# Side-chain preferences of a minibinder against a nematode histone acetyltransferase

The target is a histone acetyltransferase from Rhabditida, possibly a single domain of the enzyme. Its binding site is a largely helical surface on which aliphatic side chains and tyrosines lie among charged residues.

Target sequence: MTFDIVGSLPTPDPPALSKPWHQSVNKDLRNHIVGKIVKEIFPSIDSAAMQDQRIKDLILYARKVEKERFETASDKEEYYYLLAEHIYKIRKYLQEKKNRRLEQSQRSGDDPSLPSL

The starting design is a 67-residue minibinder with two helices joined by a loop.

Starting sequence: MESLEEQIEKLVREYKRIMKAIKRRLIKKSKDPELRELIIFLQEFMEDALKFTMKIIIERDKEKSKQ

Predicted complex (target, then binder):
């Protein structure tokens, strides 16, 4: 019933230049974070969706986002912060996009309860 | 040989330390009202990472018990 995208992901690539803190981060955790990025954009992902090229491209994007931060962060604290910040920004972007669609569909109405962004 | 309980306690201390360090960085960088929302999201992110890593540790301990 529950689809576990982590089990479908390849092992994360090793970093181009290893840092001491890299050894303390479990590879399965890295892939868990990749899955969180994917589900932030497409929360209803399932095994059928894994056959869609757009989902495959999303997974490649998510893996790149995680790898770049793993390679560039100077410590584990910065790694977690950069990933959490990125996912937060994705969430805010999607919320703003949804709000703009709602405003466009309701522009002909005078509903003061909706944000005017 | 660390017991399961010692491994979990150590993991929890590490995640608390990481969360505290990140909050310090955020306070220095922003006086924005959005800082609170980001901190809440970060707490949720770190809790999820902690729970996932605990699951791995517990599963490894169960595998050792079978052998």

Structures and outcomes alike are computed rather than measured, since every binding label rests on an assessment of a predicted interface.

At the outset, binder helix 1 lays I18, I22 and L26 along the target stretch from K76 to Y81. On helix 2, L38 and F41 meet target Y88, F45 reaches between target I33 and A84, and F52 lies by target H32. Each mutant is compared with the incumbent, the best design so far, and edits always refer to the binder.

## The hydrophobic centre and its margins

The first mutant carries K29→E in helix 1, and predicted binding is essentially unchanged. Neither side chain makes a persistent contact with the target. Binder R25 loses its salt bridges to target D75 and E77, which suggests that they contribute little here. The starting design remains the incumbent.

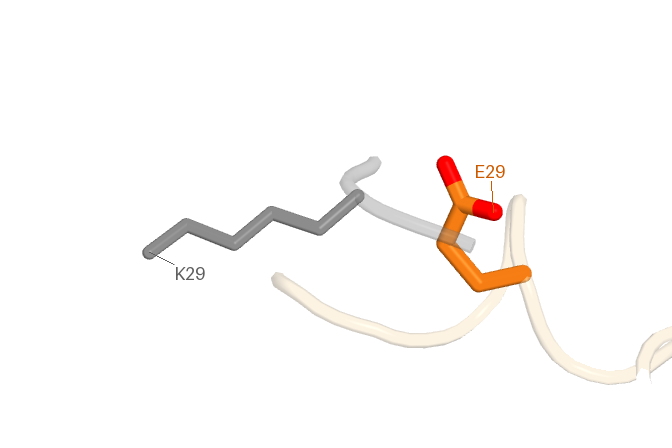
K29→E, with the old binder overlaid on the new pose, the old side chain gray and the new orange; target residues, blue in the close-ups, are too distant to appear here. These views use one predicted model apiece and draw its polar contacts as dashes; the text follows the consensus of the predictions, so the two can differ.

Together, I18→L, E37→R and F45→N are predicted to be severely damaging, and none is kept. The mutant cannot be placed reliably on the target. In the incumbent, I18 touches target K76, E77 and Y80, E37 bonds to target Y88 and K92, and F45 sits among target I33, K36, Y80, A84 and I87. A small polar asparagine probably suits that largely apolar pocket poorly, and arginine may repel K92, but the effects cannot be separated.

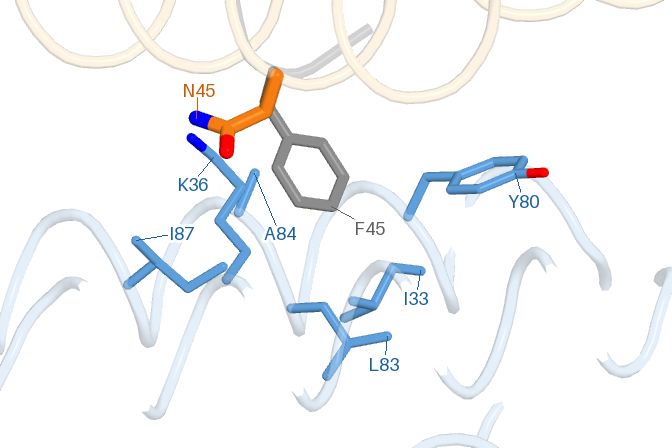
F45→N with target I33, K36, Y80, L83, A84 and I87.

With L38→I, F52→W and R60→H, all in helix 2, predicted binding is reduced and the incumbent stands. I38 preserves the contact with target Y88. W52 gives up target L29 while reaching V6 and hydrogen-bonding to H32, and H60 loses a marginal contact with target N26. Binder R25 also parts from target D75. Uncovering L29 may be costly, although no edit is isolated.

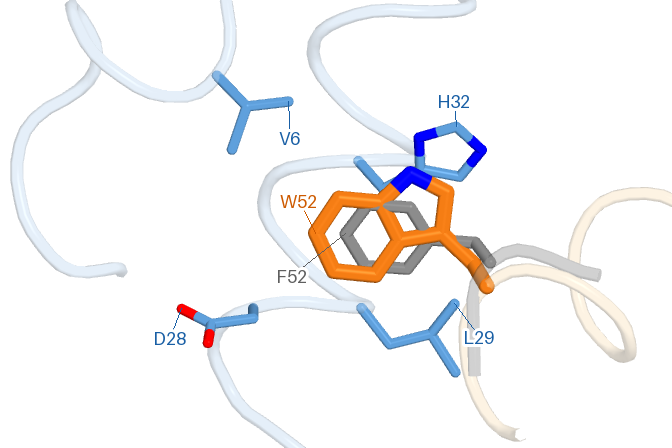
F52→W with target V6, D28, L29 and H32.

The helix 2 edit A49→L is predicted to be advantageous. Alanine only grazes target L29, whereas leucine rests against L29, I33 and Y80. The larger side chain plausibly fills a vacant hydrophobic space, outweighing the loss of binder R25's salt bridge to target E77 and of binder D48's packing against target H32. This mutant becomes the incumbent.

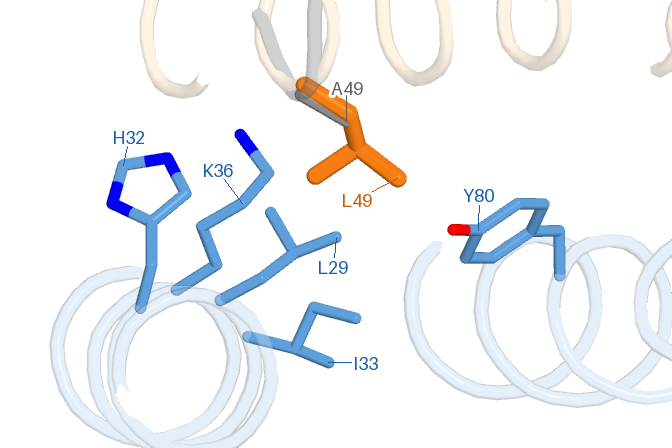
A49→L with target L29, H32, I33, K36 and Y80.

## Around target Y80 and Y81

In helix 1, I22→L is predicted to be tolerated, with no clear gain. Isoleucine touches target E77 and Y81, while leucine retains only E77. Moving the side-chain branch thus gives up a tyrosine contact at little apparent cost. The incumbent keeps I22.

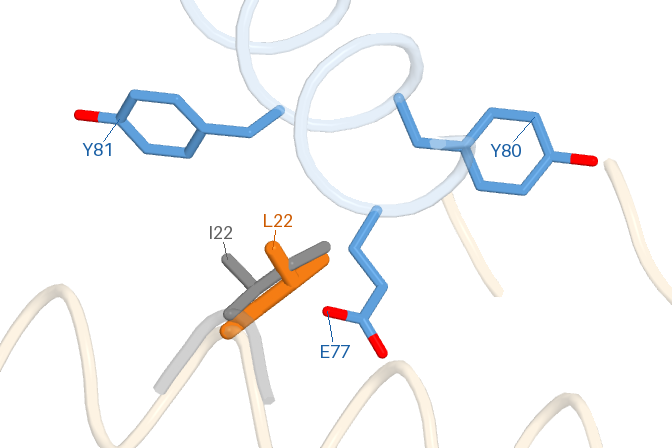
I22→L with target E77, Y80 and Y81.

The edit M46→W, in helix 2, sharply reduces predicted binding and is discarded. Tryptophan still meets target Y80, as methionine does, but binder F45 loses target I33 and binder L49 loses target L29. The rigid indole may wedge its neighbours away from the hydrophobic surface.

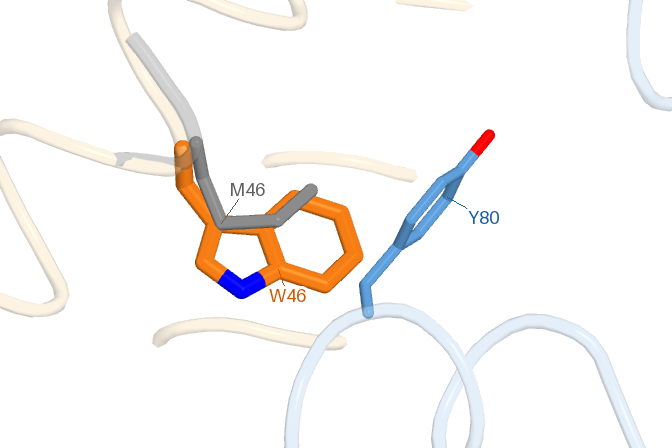
M46→W beside target Y80.

When K29→E is made again, now alongside L49, it is predicted to be helpful and is carried forward. Lysine brushes target Y81 in this background, and glutamate has no lasting partner, so the contacts do not explain the gain. An edit that is neutral in one design can fare differently in a close relative.

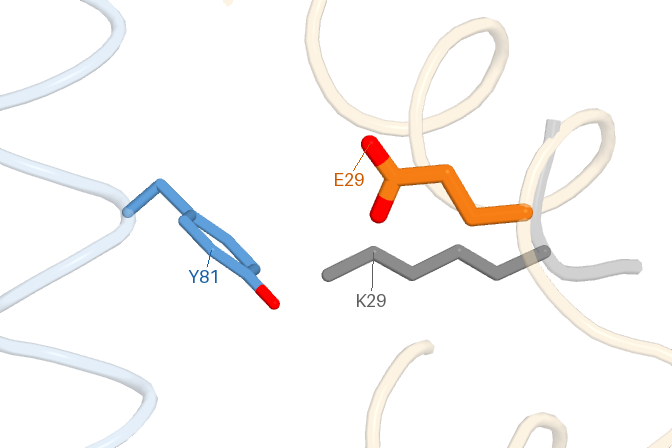
K29→E near target Y81.

M46→L is predicted to be harmful, so methionine stays. Both residues lie against target Y80, and the contacts offer no explanation. Taken with the tryptophan mutant, the result suggests that this position favours a flexible, unbranched chain, and that hydrophobicity alone is insufficient.

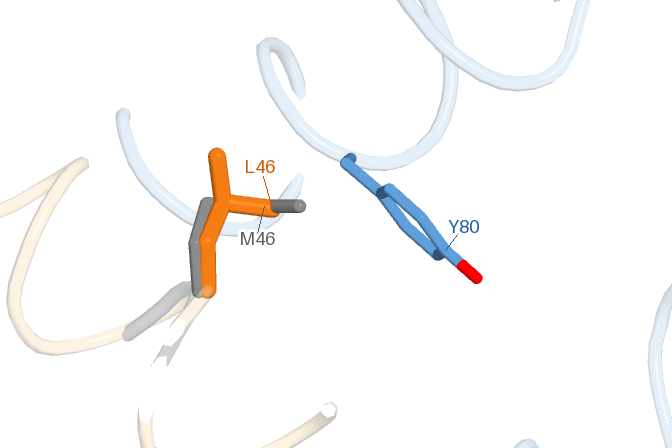
M46→L beside target Y80.

## Target Y88 and the flanks of the site

For L38→N, early in helix 2, predicted binding is improved, and the edit joins the incumbent. Asparagine keeps leucine's contact with target Y88 and adds a hydrogen bond to target E85. Binder D32 replaces binder E37 as the hydrogen-bonding partner of Y88, while binder F45 exchanges target I33 for L83. A compact side chain may fit this partly polar edge better than leucine does.

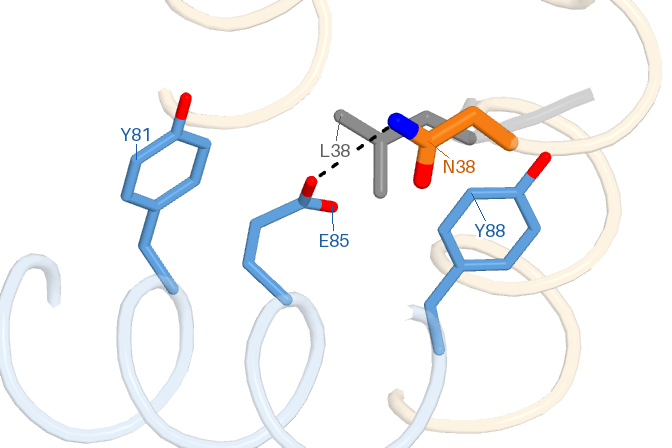
L38→N with target Y81, E85 and Y88.

At the same position, N38→R is predicted to be strongly damaging and is rejected. Arginine stays against target Y88 and forms a salt bridge with target E85, while the hydrogen bond to Y88 passes from binder D32 to binder E34. The long side chain may disturb the adjoining loop, at a cost that the charge pair does not repay.

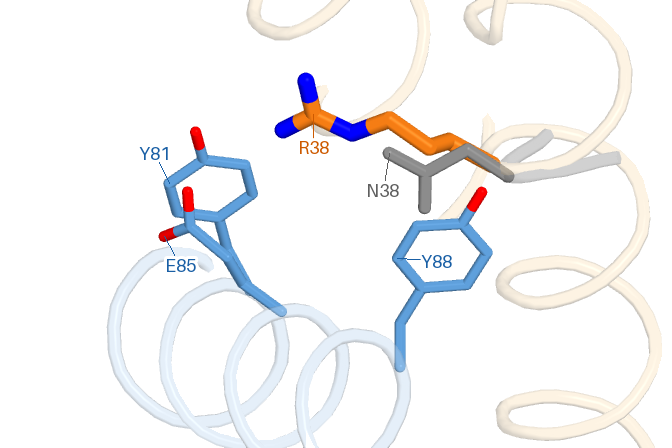
N38→R with target Y81, E85 and Y88.

On helix 1, I18→W greatly reduces predicted binding, so isoleucine is retained. I18 spans target E77 and Y80, but tryptophan keeps only E77. Binder I22 and R25 both lose target Y81, and R25 also loses its salt bridge to target E78. New contacts from binder E37 to target Y88 and binder L42 to target Y81 do not compensate. The ring is probably too bulky for helix 1 to seat closely.

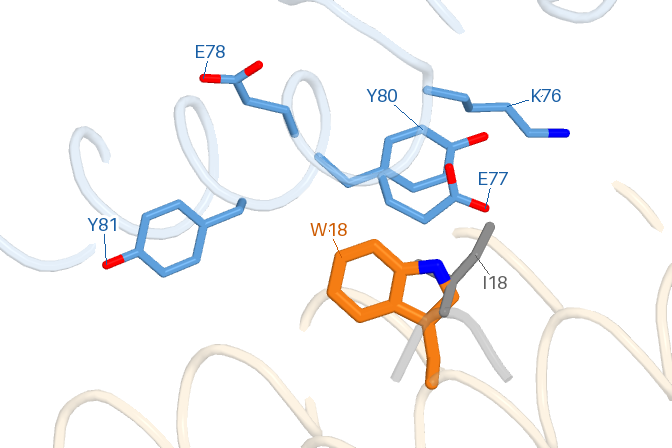
I18→W with target K76, E77, E78, Y80 and Y81.

Towards the far end of helix 2, I56→M leaves predicted binding about the same and is not adopted. Methionine keeps the contact with target N26 and extends to D28, and binder E37 gains packing against target K92. These peripheral additions appear to be worth little.

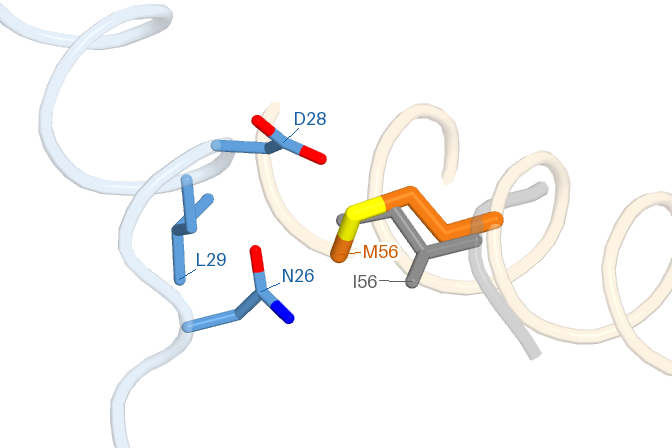
I56→M with target N26, D28 and L29.

N38→P is predicted to be harmless, though it does not displace the incumbent. Proline remains against target Y88 but cannot donate a hydrogen bond to target E85. Binder L26, D32 and E34 also lose their links to target Y81, Y88 and K92, respectively. The bond to E85 therefore seems dispensable, and compactness better explains why asparagine and proline fare well relative to leucine and arginine.

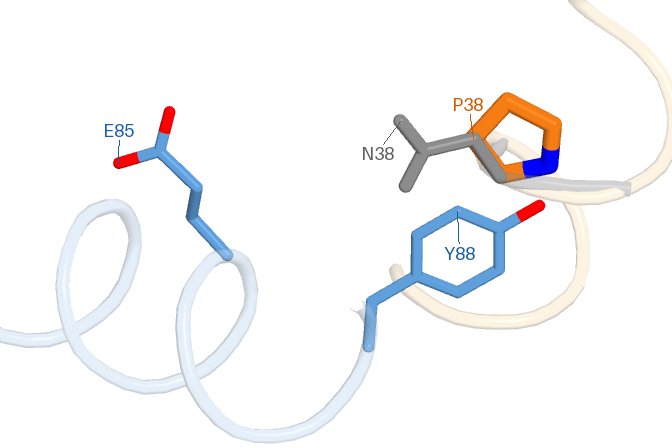
N38→P with target E85 and Y88.

The combination of A21→I, N38→R and F41→V is predicted to be harmful and is set aside. I21 makes fuller contact with target E77 than alanine does, R38 again pairs with target E85, and V41 loses target A84 while keeping I87, Y88 and R91. Among other shifts, binder E44 gains a salt bridge to target R91 and binder E37 loses its bridge to target K92. Arginine is a likely liability, given its effect alone, but the contributions of the other edits are unresolved.

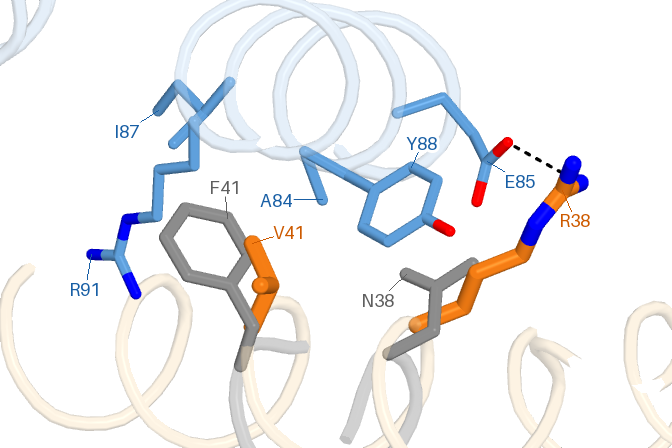
F41→V and N38→R with target A84, E85, I87, Y88 and R91.

## The aromatic residues of helix 2 and the periphery

With F41→Y, predicted binding is effectively unchanged, and phenylalanine stays. Either ring lies against target A84, I87, Y88 and R91. The shared aromatic surface presumably does the work, with no evident benefit from the hydroxyl.

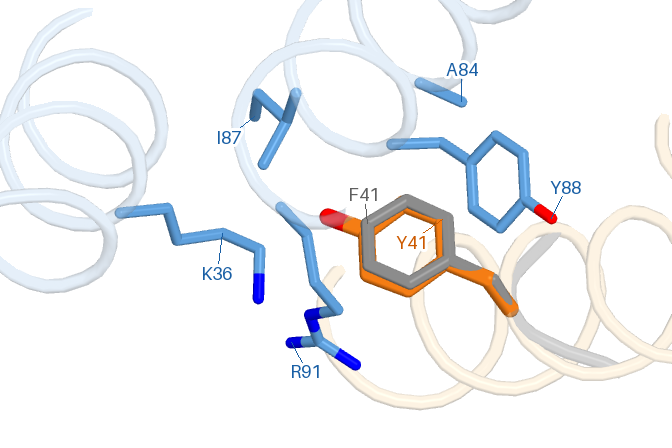
F41→Y with target K36, A84, I87, Y88 and R91.

Further along the helix, F52→H is predicted to be tolerated but brings no advantage and is not kept. Histidine holds on to target L29 and H32 and releases D28. A smaller, more polar ring appears adequate at this edge.

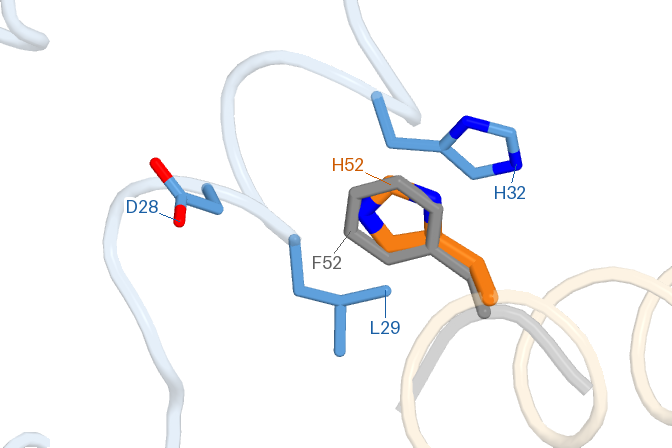
F52→H with target D28, L29 and H32.

A mutant combining A21→I in helix 1, E34→D in the loop and I56→L in helix 2 is predicted to be advantageous and becomes the incumbent. I21 turns a glancing contact with target E77 into a firm one, D34 preserves the salt bridge to target K92 with a shorter chain, and L56 reaches target D28 as well as N26. Closer packing at the margins may be responsible, but no single edit can be credited, and methionine at position 56 makes the same contacts without benefit.

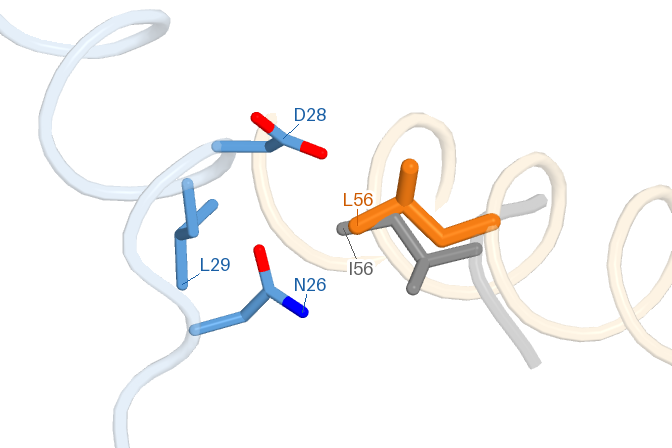
I56→L with target N26, D28 and L29.

## The interface as a whole

This last incumbent is the best design overall. It carries A21→I, K29→E, E34→D, L38→N, A49→L and I56→L. Its interface is modelled with confidence, and predicted binding is greatly improved over the start.

Final sequence: MESLEEQIEKLVREYKRIMKIIKRRLIKESKDPDLRENIIFLQEFMEDLLKFTMKLIIERDKEKSKQ

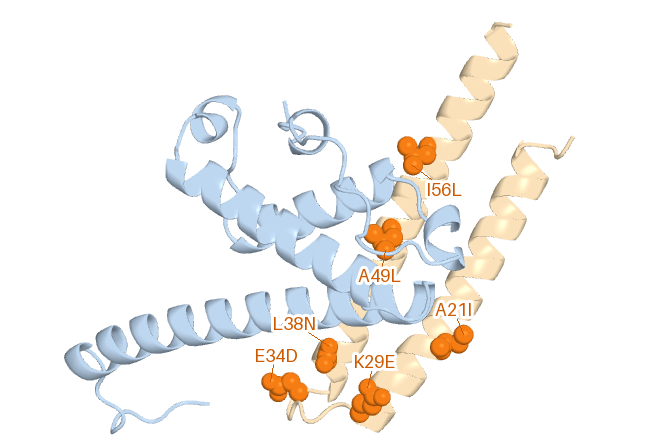
The final complex, with the target pale blue, the binder pale orange and side chains that differ from the start as orange spheres.

The predictions favour a hydrophobic face on binder helix 2, with an aromatic ring at 41 against target I87 and Y88, F45 in the central pocket, methionine at 46 on target Y80, and leucine at 49 reaching target L29 and I33. The case for F45 rests mainly on its contacts, since it is never edited alone. Position 52 accepts phenylalanine or histidine. On helix 1, isoleucine suits position 18, and either isoleucine or leucine serves at 22.

At the margins, the predictions favour a compact residue at binder position 38 and, with L49 present, glutamate at 29. I21, D34 and L56 are supported as a group, with binder D34 and E37 offering acidic partners to target K92. The substitutions to avoid are tryptophan at 18 or 46, leucine at 46, and arginine at 38, even though that arginine forms a salt bridge.